Side-chain changes in a minibinder against a Micromonospora fibronectin type-III protein

An arginine at the end of a β-strand stood out in the binding site, a long, charged side chain among many small ones. The target was a fibronectin type-III domain-containing protein from Micromonospora, and the binder was a 94-residue miniprotein. Every structure and binding outcome described here was computed, not measured.

Target sequence: MSLRDNRENIALRWTYPAGASGPVVLAGAPSGRQPNAFETLPAGTTSFLVHGLDRTNDYCFTVAVVWSADTVGRSRQVCTRRR

Starting binder: SGQVDLSEFSEAGKIIIQFAIAIFAPNNGVGEDKPGPMRLSEKEINSFLNEIAKDPEELESILAAQEKFFKPDPKLYKDFLKFRRAMKKLALSQ

Folding the sequences together gives this model.
């Protein structure tokens, strides 16, 4: 998972894993807080543009994907570096 | 605490259940070159469902997001409504 901080928005990109068939859950929070799911995306989605964040805060994001009825995966956290 | 009986759900319904708990899964490299899928046992799934059920605000947030996503597909929406009923019952057992 990668993050590009465009200041006005945040561009997120990830790989939709082979063999997965479920939707993508995008979670995020200000740095140091527990992530909350804020977006649900169709299966196969690989990017999302985040708007409306406080420009003075750092934010961290993860994606999760459901492979099957008993199999799930979650990305590493990616964060802004705005300091 | 209670349990959700996963055997009562179709494959699509089980995917809806996994979708609800996906953000609690340990990192397994999704979005990287070599992601390893993580298999969750019924006990682990129910452990996460009980954690969600203990927090009414989080439960309602998850269910609202799922309803918005699944409502356009009548087949998936039927499975979602079954899951919602199970989760509300689980929340009452907390």
């Amino acid at each position: 998972m990668s993050l590009r901080d465009n200041r006005e928005n945040i561009a997120l990109r990830w790989t939709y894993p082979a063999g997965a068939s479920g939707p993508v859950v995008l979670a995020g929070a200000p740095s140091g807080r527990q992530p909350n799911a804020f977006e649900t995306l169709p299966a196969g989605t690989t990017s999302f543009l985040v708007h409306g964040l406080d420009r003075t805060n750092d934010y961290c994001f993860t994606v999760a994907v459901v492979w099957s009825a008993d199999t799930v995966g979650r990305s590493r956290q990616v964060c802004t570096r705005r300091r | 605490s209670g349990q959700v009986d996963l055997s009562e759900f179709s494959e699509a319904g089980k995917i809806i259940i996994q979708f609800a708990i996906a953000i609690f899964a340990p990192n397994n490299g999704v979005g990287e070159d070599k992601p390893g899928p993580m298999r969750l046992s019924e006990k682990e799934i129910n452990s996460f469902l009980n954690e969600i059920a203990k927090d009414p605000e989080e439960l309602e947030s998850i269910l609202a997001a799922q309803e918005k996503f699944f409502k356009p597909d009548p087949k998936l929406y039927k499975d979602f409504l079954k899951f919602r009923r199970a989760m509300k019952k689980l929340a009452l057992s907390q």

All mutations were in the binder, and each mutant was compared with the parent, meaning the best design up to that point. The starting binder had no reliable predicted position on the target.

1. Consider A22G, which did not change predicted binding. Glycine removed a methyl group from helix 1, but neither version docked convincingly, so there were no contacts to compare.

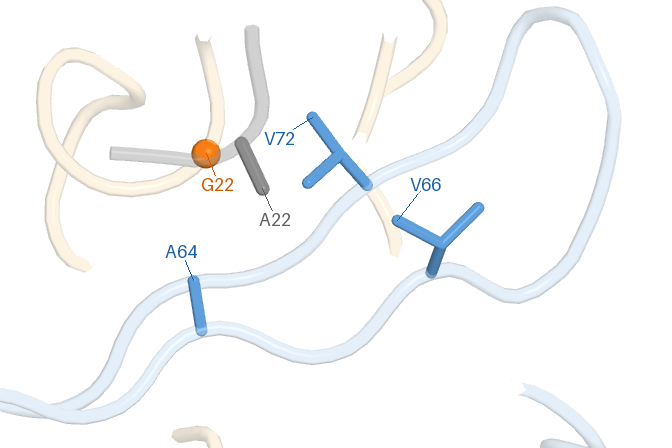
A22G near target A64, V66 and V72, with the old side chain gray, the new one orange and target residues blue. Only one of the repeated predictions is pictured each time, with dashes for its possible hydrogen bonds; the description keeps to bonds found in a majority of the models.

2. The F69H mutant was predicted to associate about as readily as the parent. A smaller, more polar ring in helix 3 left the binder's placement uncertain.

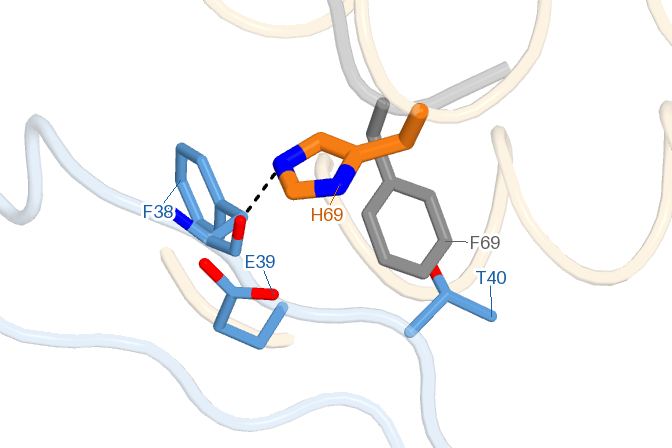
F69H near target F38, E39 and T40, with the old binder overlaid on the new pose.

3. For I23E, the computed change in binding was negligible. Exchanging a branched hydrocarbon in helix 1 for a negative charge produced no dependable interface.

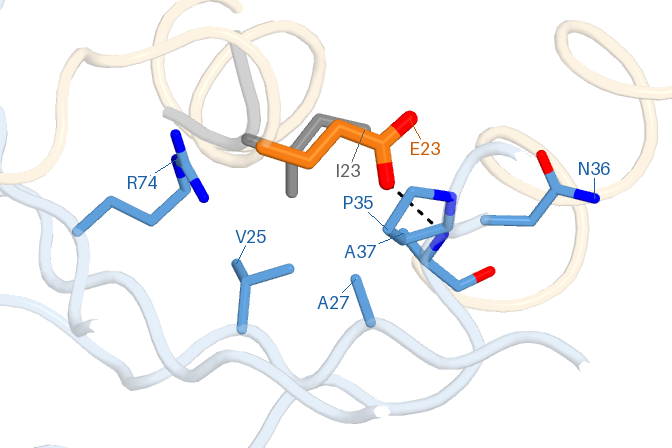
I23E with target V25, A27, A37 and R74.

4. The P37A mutant kept roughly the parent's predicted affinity. Alanine freed the backbone of strand 1 from proline's ring, but the binding mode remained unresolved.

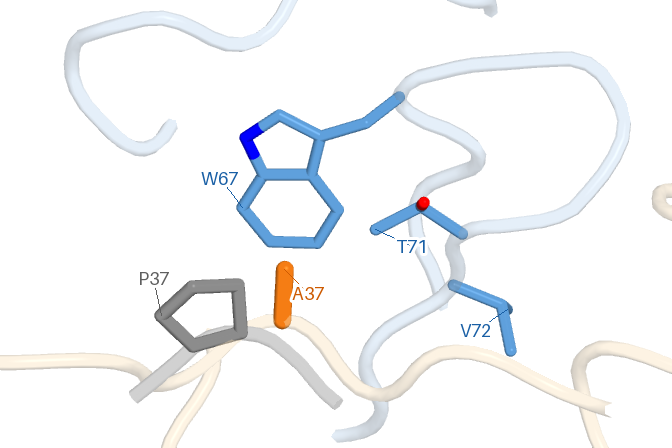
P37A beside target W67, T71 and V72.

5. Grafting K14A onto the parent left its modelled grip unchanged. Helix 1 lost a long, positively charged side chain, and the binder still did not settle into place.

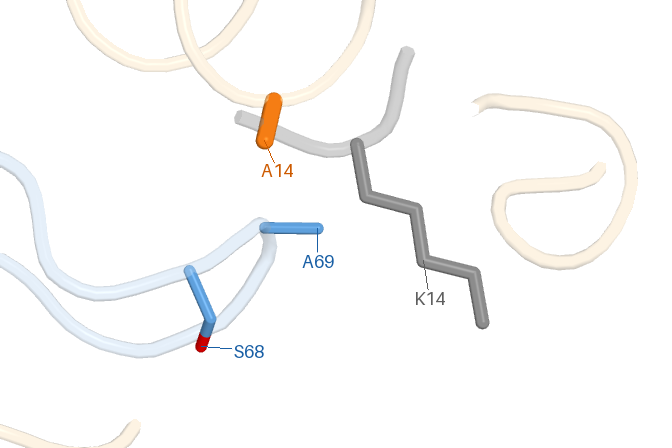
K14A near target S68 and A69, with the old binder overlaid on the new pose.

6. On evaluation, F19K was predicted to bind about as strongly as the parent. A flexible, charged lysine replaced an aromatic ring in helix 1 without establishing any trustworthy contacts.

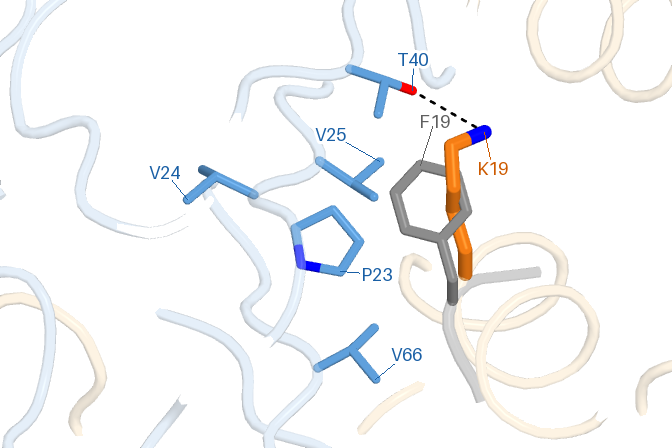
F19K with target P23, V25, T40 and V66.

7. Now take A22H, which hurt predicted binding. The ring may have needed more room than this helix 1 position offered, although without a credible docked structure that was only an inference.

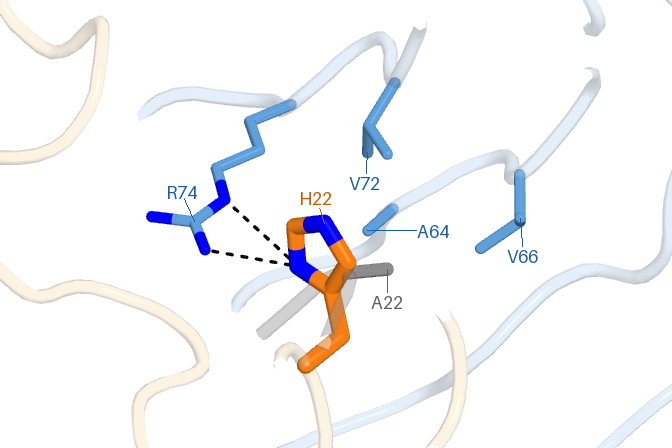
A22H near target A64, V66, V72 and R74.

8. The A22Y mutant was expected to associate less readily than the parent. Its placement was also uncertain, but two rings had now done harm where glycine had not, suggesting a size limit.

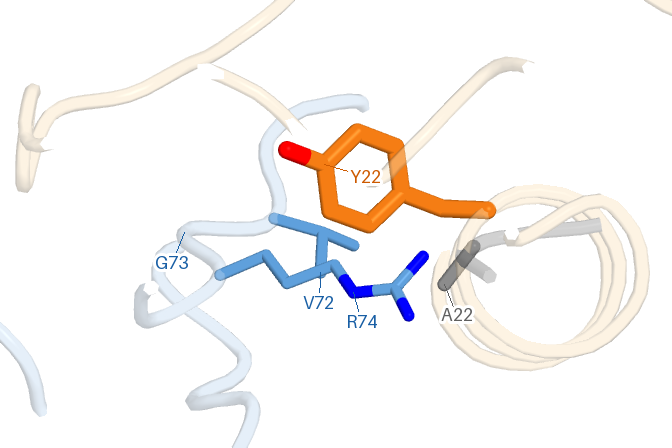
A22Y near target V72, G73 and R74, with the old binder overlaid on the new pose.

9. For F69M, predicted binding stayed about level. Methionine kept this helix 3 position hydrophobic while adding flexibility, and no clear interface emerged. The starting design remained the parent.

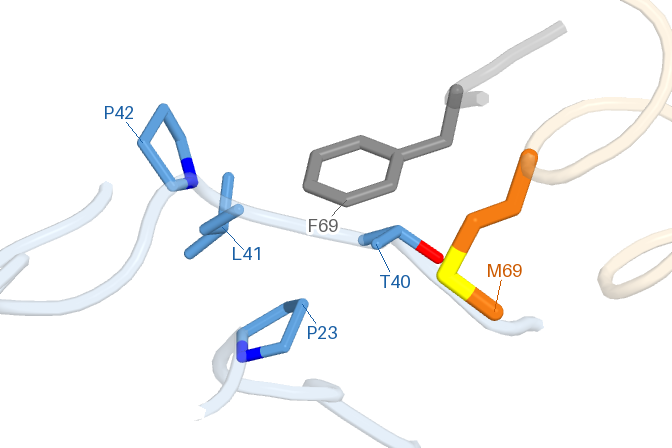
F69M with target P23, T40, L41 and P42.

10. The F19H mutant gained predicted affinity. With phenylalanine at this helix 1 position, the binder had lacked a defined placement. Now H19 rested against target P23 and T40 and formed a hydrogen bond to T40. Histidine offers both a flat face for packing and ring nitrogens that can pair with a threonine. That combination probably mattered, since phenylalanine lacks the nitrogens and lysine lacks the ring. This mutant became the parent.

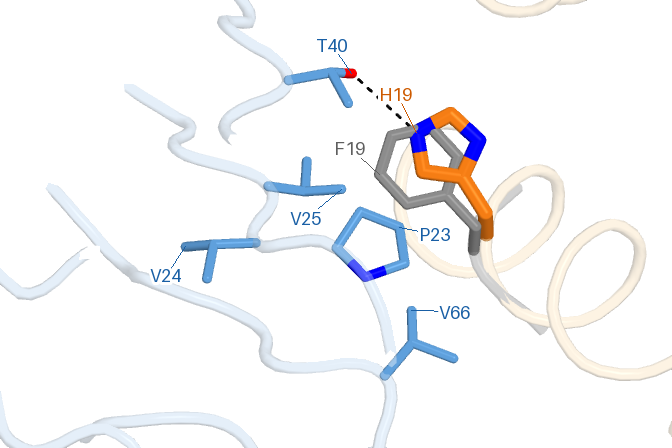
F19H with target P23, V25, T40 and V66.

11. Introducing F69V left the parent's modelled grip about the same. From helix 3, F69 had covered target P23, T40, L41 and P42, whereas the shorter valine reached only T40. The binder shifted: its Q18 moved from target V72 to V66, its H19 met target V25, and its A25 met target V72. Meanwhile, binder I23 and P26 lost target V25 and A27, respectively. The gains may have offset the losses, and the mutation was not kept.

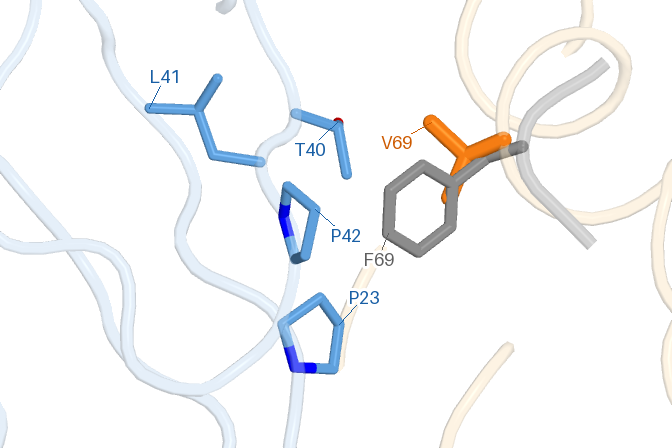
F69V beside target P23, T40, L41 and P42.

12. When evaluated, F69Q was predicted to bind more weakly than the parent. Phenylalanine had lain against the largely nonpolar patch around target P23 and P42, but with glutamine the binder could no longer be placed reliably. Because the smaller valine had been tolerated, polarity seemed a likelier cause than size. The neutral result for the polar F69H had come in a parent with no settled interface to lose.

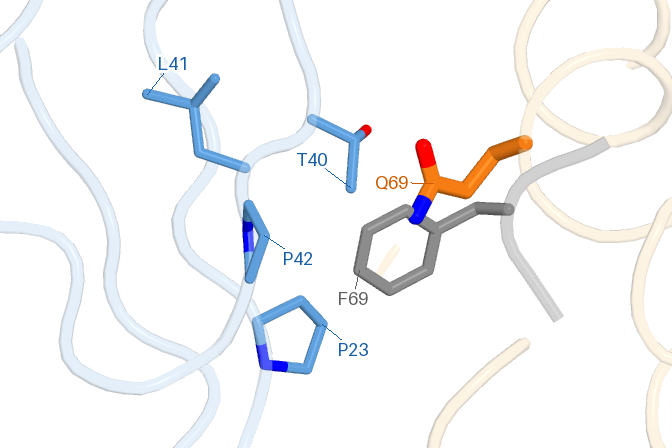
F69Q near target P23, T40, L41 and P42.

13. Turn to A65M, which greatly helped predicted binding. Alanine in helix 3 had made no consistent contact, whereas methionine lay along the target strand at A37, F38, E39 and T40. Its long, flexible, nonpolar chain plausibly bridged a gap that a methyl group could not. The binder also moved, bringing its I15, Q18 and H19 against target A69, V66 and V25, respectively. Binder I23 left target V25, and binder P26 left target A27 and P35. A65M joined F19H in the parent.

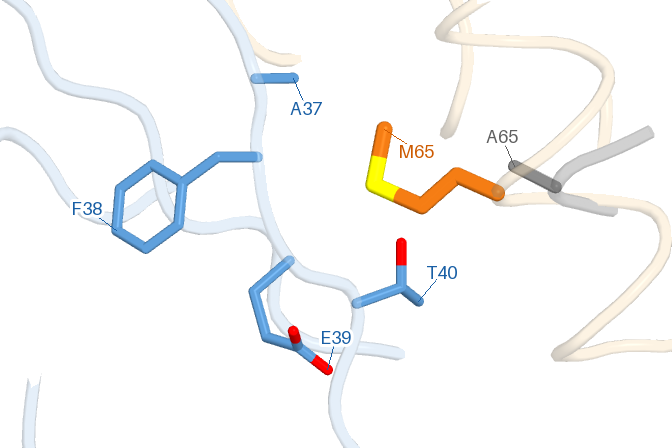
A65M alongside target A37, F38, E39 and T40.

14. The A22W mutant was predicted to associate far less readily than the parent. Alanine had only grazed target V25, A64, V72 and R74. Tryptophan pressed against target V72 and R74, and the binder changed position. Its H19 traded target V25 for P23, its N27 reached target P35, and its L40 gained a backbone hydrogen bond with target D70. Binder I15 and A25 lost target A69 and V72, respectively. These exchanges alone did not explain so large a drop. Together with the histidine and tyrosine results, it suggested that bulk here kept helix 1 from seating properly. Alanine stayed.

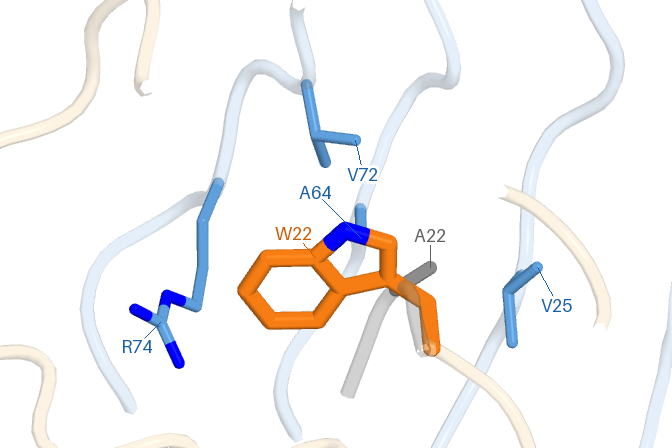
A22W among target V25, A64, V72 and R74.

15. For P26L, the computed change in binding was a large increase. Proline in helix 1 had merely brushed target R74, while leucine settled onto target V25, A27, T62 and A64. These short side chains formed a mostly hydrophobic surface suited to a branched hydrocarbon. Removing proline may also have relaxed the helix, an effect this mutant could not separate from packing. As the binder shifted, its H19 moved from target V25 to P23, its I23 regained target V25, and its N27 backbone hydrogen-bonded to target Q34. Binder I15 lost target A69, and binder A25 lost target V72. P26L was carried forward.

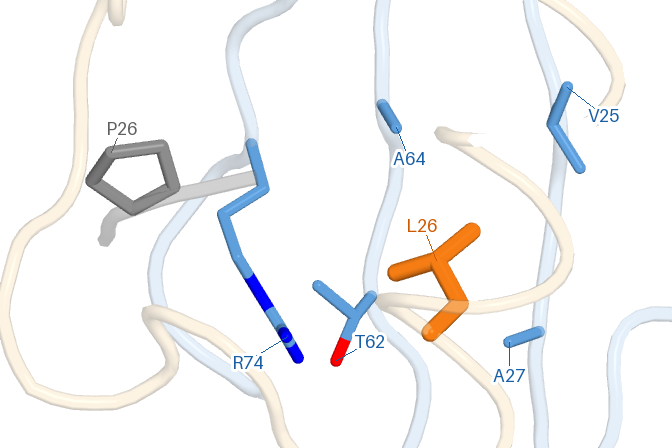
P26L near target V25, A27, T62, A64 and R74, with the old binder overlaid on the new pose.

16. The L40F mutant kept about the same predicted affinity. Both versions of this binder loop residue made a backbone-to-backbone hydrogen bond with target D70, and phenylalanine added packing against target V72. Binder A22 and M38 gained contact with target V72 and R74, respectively, while binder Q18 lost target V66. The position seemed to work mainly through its backbone, and the parent retained leucine.

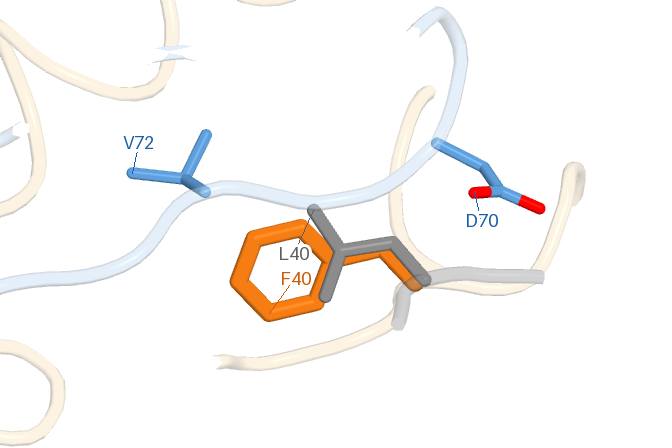
L40F beside target D70 and V72.

17. Placing I15T in the parent left its predicted grip essentially unchanged. Isoleucine in helix 1 had leaned on target V66 and S68. The smaller, more polar threonine only skimmed those residues and target G22, P23 and A69, and binder Q18 lost target V66. This packing apparently contributed little, and the mutation was not adopted.

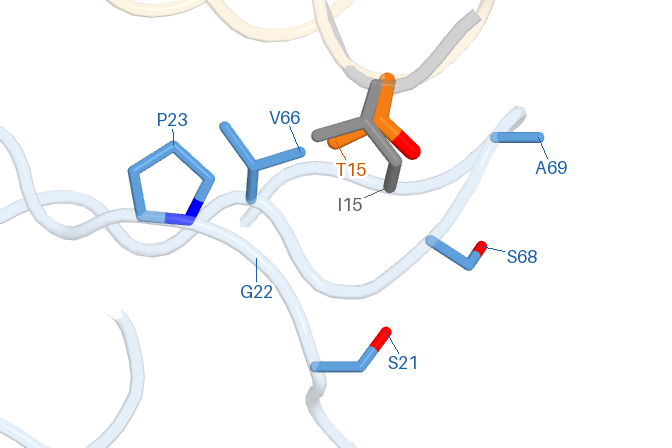
I15T near target G22, P23, V66, S68 and A69.

The best design of the series combined F19H, P26L and A65M. It was predicted to bind far better than the start, with a confidently modelled interface.

Final binder: SGQVDLSEFSEAGKIIIQHAIAIFALNNGVGEDKPGPMRLSEKEINSFLNEIAKDPEELESILAMQEKFFKPDPKLYKDFLKFRRAMKKLALSQ

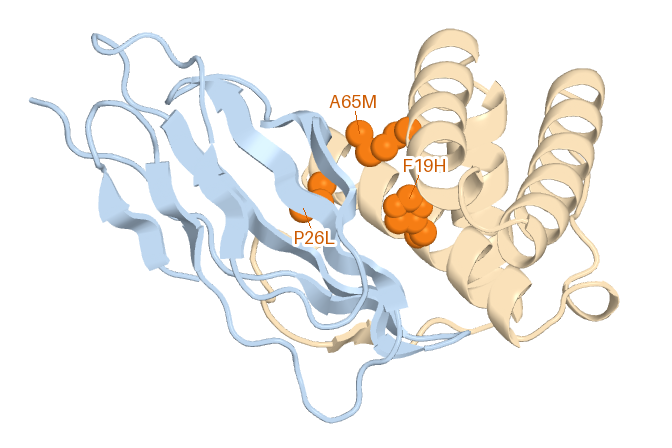
The final complex, with the target pale blue, the binder pale orange and the side chains changed by F19H, P26L and A65M as orange spheres.

In this model, helices 1 and 3 supplied most of the side-chain packing, while an extended segment paired with the target's backbone. Binder G36, M38 and L40 formed main-chain hydrogen bonds with target R74, V72 and D70, respectively. Target R74, the strand-ending arginine, also hydrogen-bonded to the backbones of binder A25 and V30. Binder P37 lay against target W67, binder R39 formed a salt bridge with target D70, and binder Q18 hydrogen-bonded to the backbone of target A69. The individual worth of these contacts was not established.

Alongside that backbone pairing, the predictions favored a ring able to hydrogen-bond at binder position 19, facing target P23 and T40. They favored a branched hydrophobic side chain at 26, over target V25, A27, T62 and A64, and a long nonpolar one at 65, reaching target A37 and F38. Binder position 69 fared best when hydrophobic, while 15 and 40 tolerated the substitutions tried. The choices that the predictions disfavored were polar glutamine at 69 and bulky rings at 22, where a small residue appeared to let the helix sit close to the target.